Reshaping a minibinder against a thioredoxin family protein

The starting design was an 83-residue minibinder that laid its beta strands against a thioredoxin family protein from a Chloroflexota bacterium, mostly across the target's loops. All structures and binding effects described here were computed, and none has been tested by experiment.

Target sequence: MASVPLKVTLLTLHDCHLCDQARGVIGRLGRERPVVVEETAWDSAEGQLLVQRDGIPFAPAVYIDGSFFAYGRISEGALRRRLGKRDGARRWLPWHRLP

Starting design: MRWRRVRLKGYRFAGGRQREVTSELRVALLSDDEVLVEVDGRPVRVRIHRVPHRGRERYTLNLQIDDGWEGFIFRSLRELLEQ

Predicted complex (target, then binder):
């Protein structure tokens, strides 16, 4: 069923245990709903702009629909709660009342 | 403006890897979002960020070092005012 995909930006390093954990969390969500994942290297120009802008202290970092969500050890529960709020807001808009 | 010696926990990124560190820093808090940090005897102006963590906030600052950077995480600005 086609719906508006969840856009995830995942800011990562090589050889990064917590980054693998974050990929696991995002991967499990992708089996339940449409997700578009963009991985950005921590040490790339683009990655460092985000690190500096948002004050991210260590990898990984996760952005949901362009908004900074969390860093480090990513909580699947916290992410699912954020997604519940996202989906709820879309349902209250008149053009999003359809099943 | 008062300089303080503080110990902060964080992570050091160098050589493509990150590891946990605790560093003693000389700092002078300028405002809610700026601090001077002494690096090699010189003050460096560093921005303080507030980042979300499970419905609470943490404060962070990132310090450029010769071969990478260090990112520090702390619970309140009072940690920059303790000796």

The binder's Y11, F13 and Q18 covered a hydrophobic patch made of target L13, W42, F58 and A59. Its H49, T60, N62 and I73 followed the target from D54 to F58, while its V51 and P52 met the target's aromatic surface at F68 and Y71. Each candidate carried replacements in the incumbent, the best binder so far.

The first candidate, Y11F, removed the hydroxyl from a ring resting on target F58. It was predicted to be neutral, and the starting design stayed. Phenylalanine kept the contact, suggesting that the hydroxyl mattered little.

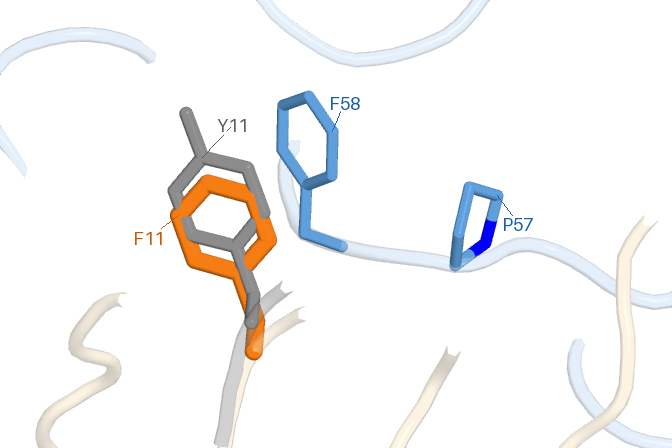
Y11F, with the old side chain in gray, the new in orange, and target P57 and F58 in blue. In every panel, a dashed line is a polar contact in that particular model; only those that persist from model to model count as bonds in the text.

Next, Y11M changed the same position, while V51F enlarged a valine lying against target F68 and Y71. Computed binding went down, and no reliable pose emerged to explain why.

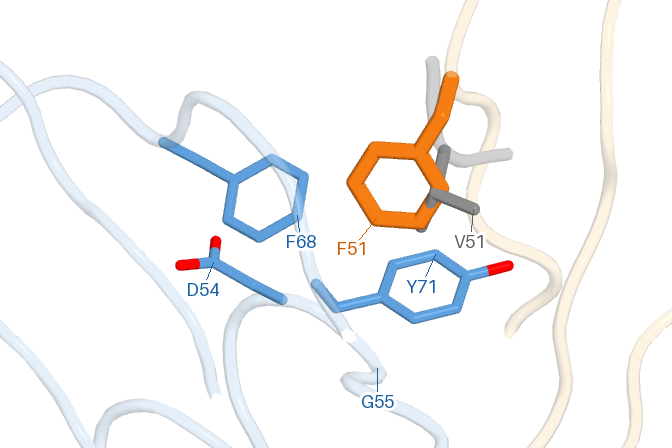
V51F beside target D54, G55, F68 and Y71.

G71H added a side chain where glycine had only grazed target P57. Predicted affinity rose sharply, making this the incumbent. The histidine lay against target W42 and P57 and hydrogen-bonded to the backbone of I56 and P57. It probably filled a vacant space with a ring able both to pack and to satisfy polar groups.

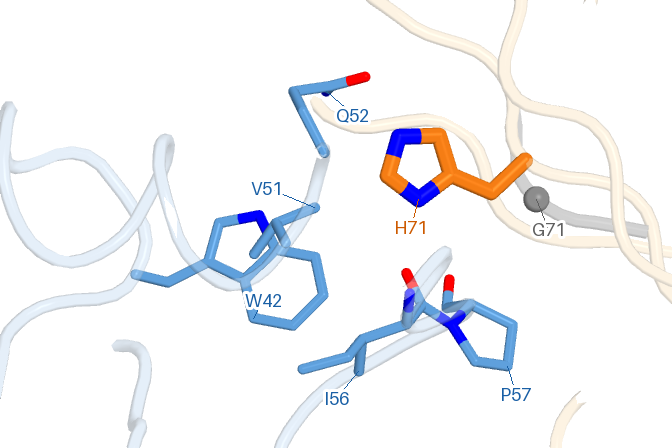
G71H with target W42, I56 and P57.

Y11M was then paired with Q18M. The tyrosine had touched target F58, and the glutamine target L13 and A59, bonding to the latter's backbone. Computed binding hardly moved, and neither was kept. M11 still met target F58, and M18 reached target L13, W42 and F58, so added nonpolar contact may have offset lost hydrogen bonding.

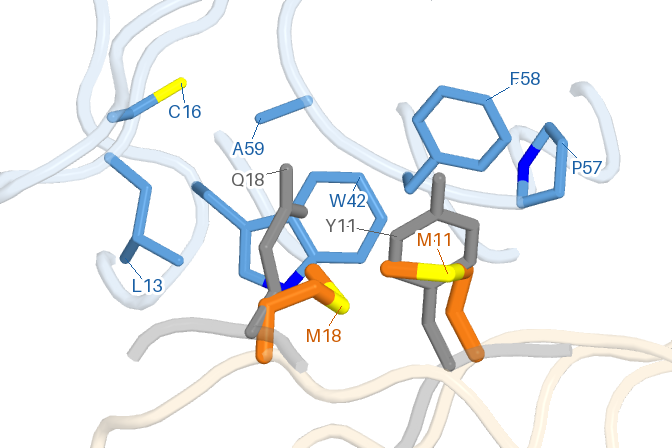
Q18M and Y11M near target L13, W42, F58 and A59.

Q18H altered that glutamine again, together with N62H, at an asparagine now only skimming target V51, Q52, G55 and I56. The pair was predicted to bind more tightly and was carried forward. H62 settled against those residues, bonding to target Q52 and the I56 backbone, while H18 retained only target L13. The contacts pointed to H62 as the likelier contributor, though it was not tested alone.

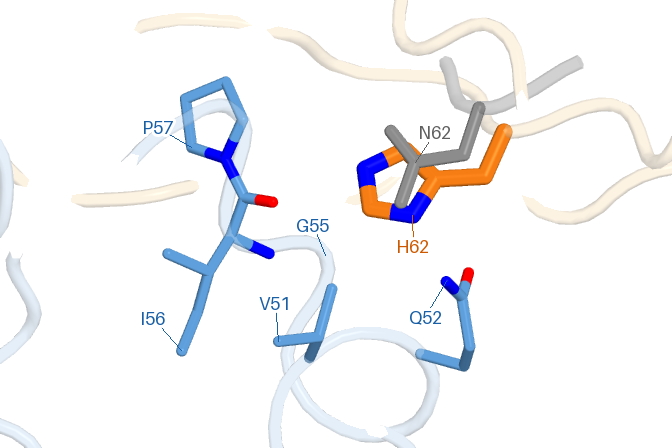
N62H among target V51, Q52, G55 and I56.

F13M and H62L replaced the ring on target L13, W42 and F58 and the histidine bonded to target Q52 and I56. Predicted affinity fell steeply. The complex could not be modelled with confidence, leaving the cause unresolved.

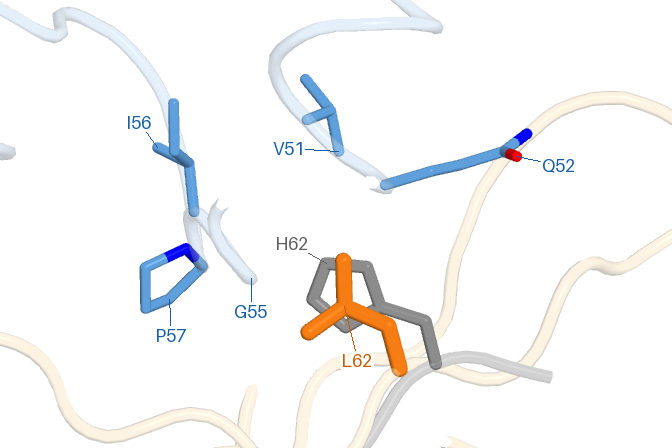
H62L alongside target V51, Q52, G55 and I56.

H49S shortened a residue that lay on target D54 and G55 and bonded to the R53 backbone, while V51I extended the valine on target F68 and Y71. This candidate was predicted to bind far worse. S49 scarcely reached the target, although I51 added contact with target I56. Losing the histidine's reach may have been costly, but the isoleucine could share the blame.

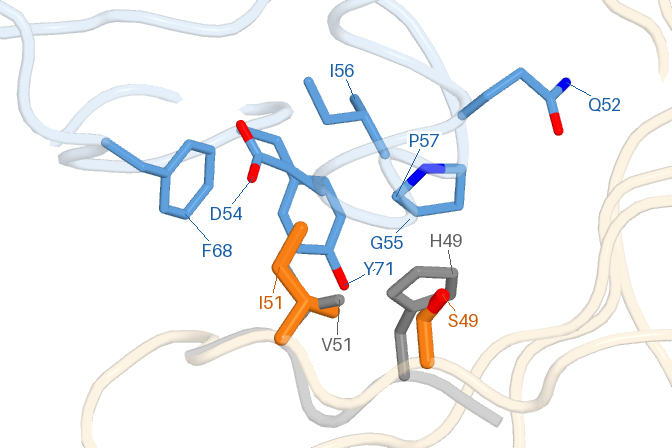
V51I and H49S with target D54, G55, I56, F68 and Y71.

Y11F returned at the contact with target F58, now with H18Q, at a histidine touching only target L13. Computed binding went up, and both entered the incumbent. F11 stayed on target F58, and Q18 recovered target A59 and its backbone hydrogen bond. Because Y11F had earlier seemed neutral, glutamine was the more plausible source, although the background differed.

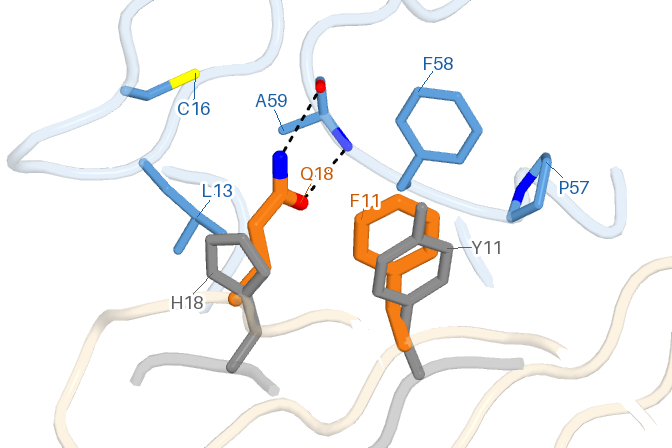
H18Q and Y11F beside target L13, F58 and A59.

H71F and I73V came next. The histidine had bonded to the target backbone at I56 and P57, and the isoleucine had covered target P57 and F58. The combination was predicted to be strongly deleterious. Both new residues touched only target P57. Phenylalanine cannot make those hydrogen bonds and valine has less reach, so either could have contributed.

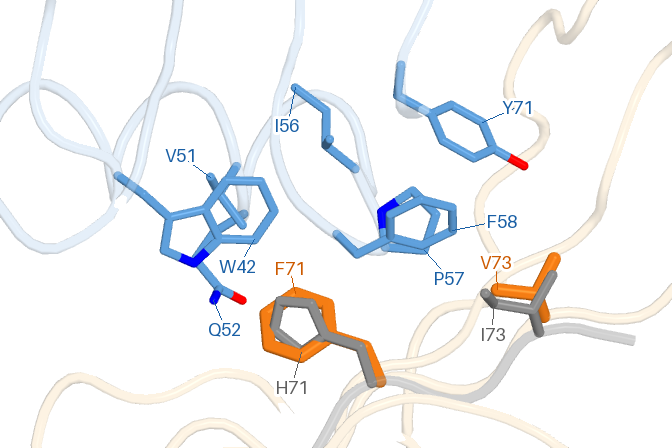
H71F and I73V around target I56, P57 and F58.

T60G removed a side chain that met target P57 and bonded to the G55 backbone, while H62S shrank the histidine bonded to target Q52 and I56. Computed binding dropped a long way. There was no dependable pose, but a lost hold on the target's loop is a reasonable guess.

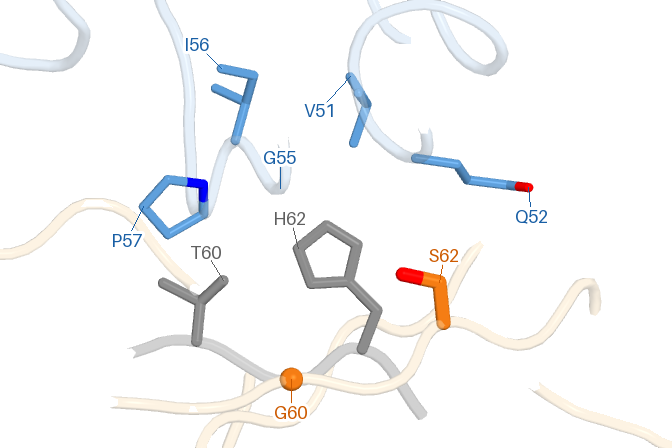
H62S and T60G along target Q52, G55, I56 and P57.

F13H put a polar ring where phenylalanine met target L13, W42 and F58, and R54I removed a positive charge near target R73. The candidate was predicted to bind more weakly. H13 kept only target W42, and I54 found no stable partner. Lost packing may have outweighed any relief from charge repulsion.

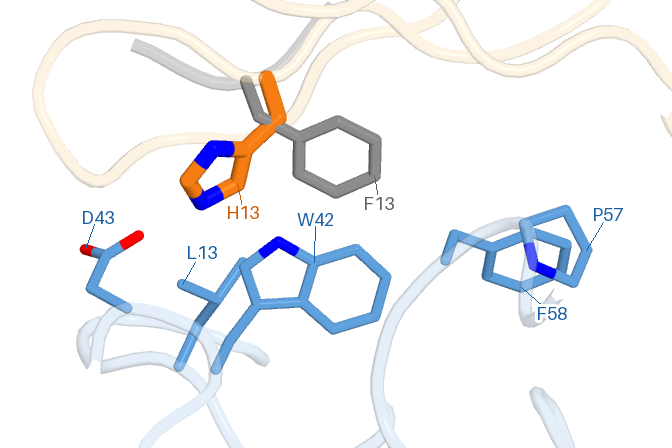
F13H near target L13, W42 and F58.

F13Y added just a hydroxyl to that same phenylalanine. Predicted affinity fell sharply. The tyrosine kept target L13 and W42 and hydrogen-bonded to D43, but left F58, while binder H62 lost target V51 and Q52. The new bond apparently could not pay for a disturbed fit.

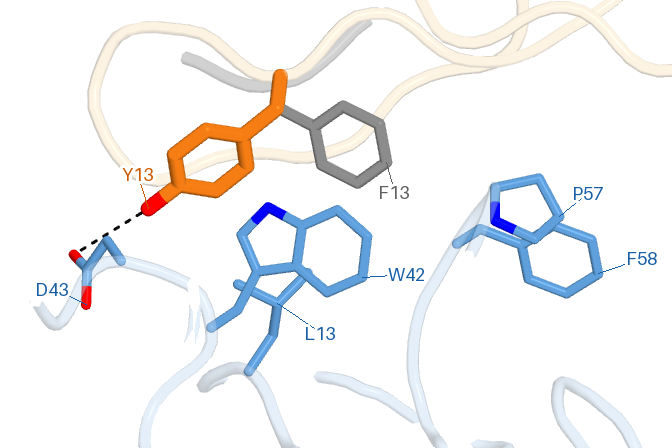
F13Y with target L13, W42, D43 and F58.

Q18F placed a ring where glutamine touched target L13 and bonded to the A59 backbone. It was predicted to be deleterious. The ring met target L13, W42 and F58 without that bond, and binder F13 lost target F58. Since methionine had made similar contacts in a neutral pair, the ring's rigid bulk may have been the problem.

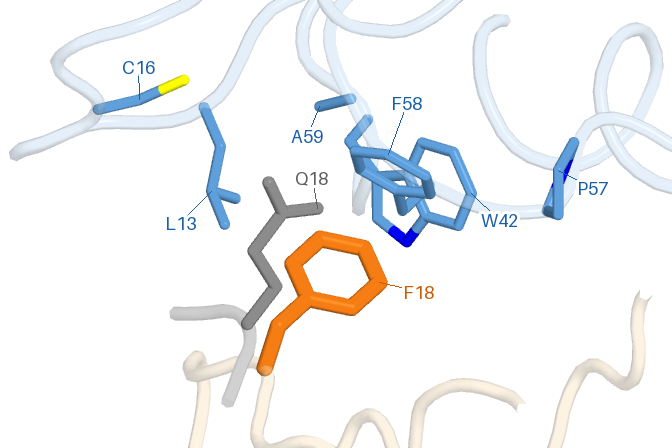
Q18F among target L13, W42, F58 and A59.

F11E exchanged the ring on target F58 for an acid. Computed binding went down steeply. Glutamate still touched target F58, so contacts explained little. With tyrosine, phenylalanine and methionine all tolerated in some candidate, the likely cost was placing a charge against a nonpolar surface.

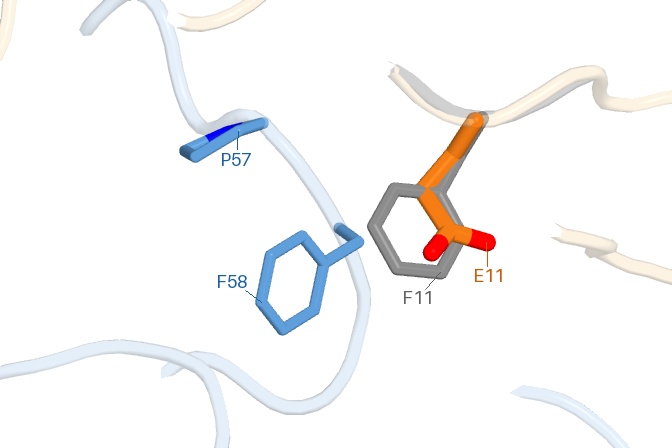
F11E beside target P57 and F58.

F13V and Q18H changed both the ring on target L13, W42 and F58 and the glutamine on target L13 and A59. Together they were predicted to bind much more weakly. V13 reached only target L13, whereas H18 spread across the patch and kept the bond to target A59. That cast suspicion on the small valine, without isolating it.

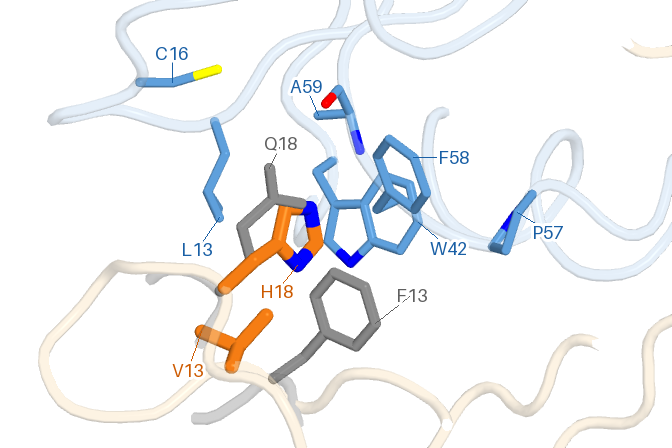
Q18H and F13V with target L13, W42, F58 and A59.

R17I replaced an arginine in a salt bridge with target D15, and V51H a valine on target G55, F68 and Y71. The predicted loss of affinity was large. I17 made no lasting contact, and H51 bonded to the target's G55 backbone and touched P57 and Y71. Both H51 and binder P52 were off target F68, so the lost packing, the lost bridge or both may have mattered.

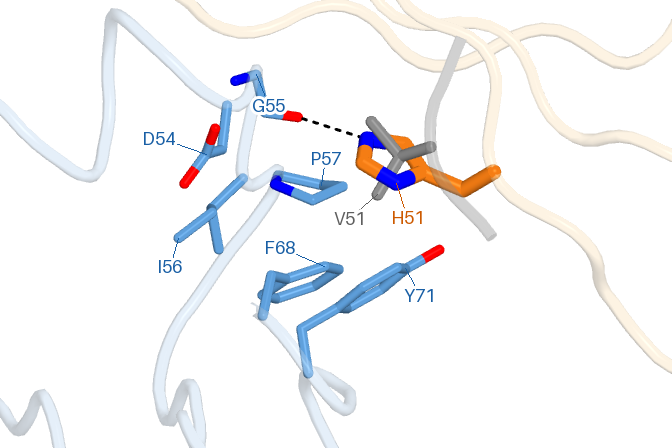
V51H near target G55, P57, F68 and Y71.

F13L substituted another hydrophobic residue for the ring on target L13, W42 and F58. It was predicted to bind far worse. The leucine kept target L13 and W42 but missed F58, and binder H62 came away from target V51 and Q52. The site seemed to need phenylalanine's shape as well as its nonpolar character.

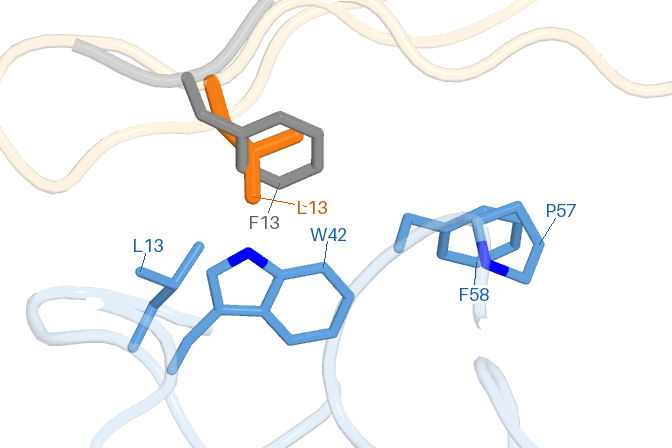
F13L alongside target L13, W42 and F58.

R47E and R58Q changed arginines that merely brushed target R53 and Y71, respectively. Predicted affinity was essentially unchanged, and the incumbent remained. E47 had no consistent partner and Q58 still only skirted target Y71, so both positions were probably peripheral.

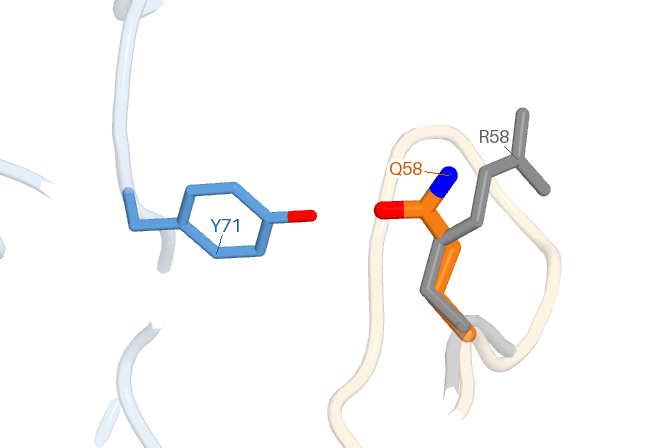
R58Q beside target Y71.

The best design was therefore the eighth candidate, which carried Y11F, N62H and G71H, with Q18 restored. It had a confidently modelled interface and was predicted to bind far better than the start.

Final design: MRWRRVRLKGFRFAGGRQREVTSELRVALLSDDEVLVEVDGRPVRVRIHRVPHRGRERYTLHLQIDDGWEHFIFRSLRELLEQ

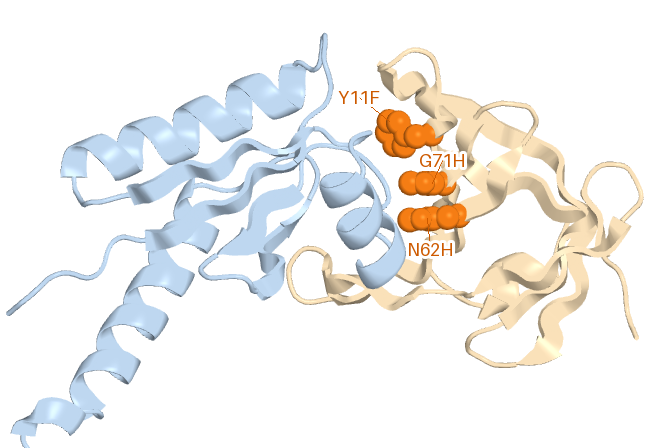
The final complex, with the target in pale blue, the binder in pale orange and side chains differing from the start as orange spheres.

The predictions favor a binder that both packs against the target's G55 to P57 loop and hydrogen-bonds to its backbone. Histidine at binder position 71 gave the clearest evidence, while support for H62, T60 and nearby H49 came from paired replacements. On the hydrophobic patch, they favor phenylalanine specifically at binder position 13, an uncharged, largely nonpolar residue at 11, and glutamine at 18 to reach the target's A59 backbone. Less certainly, they favor keeping binder V51 on target F68 and Y71, binder I73 on target P57 and F58, and binder R17 opposite target D15.

They argue against an acid at binder position 11, phenylalanine at 18, and shortening the side chains that hold the loop. They also caution against trading established packing for a new hydrogen bond.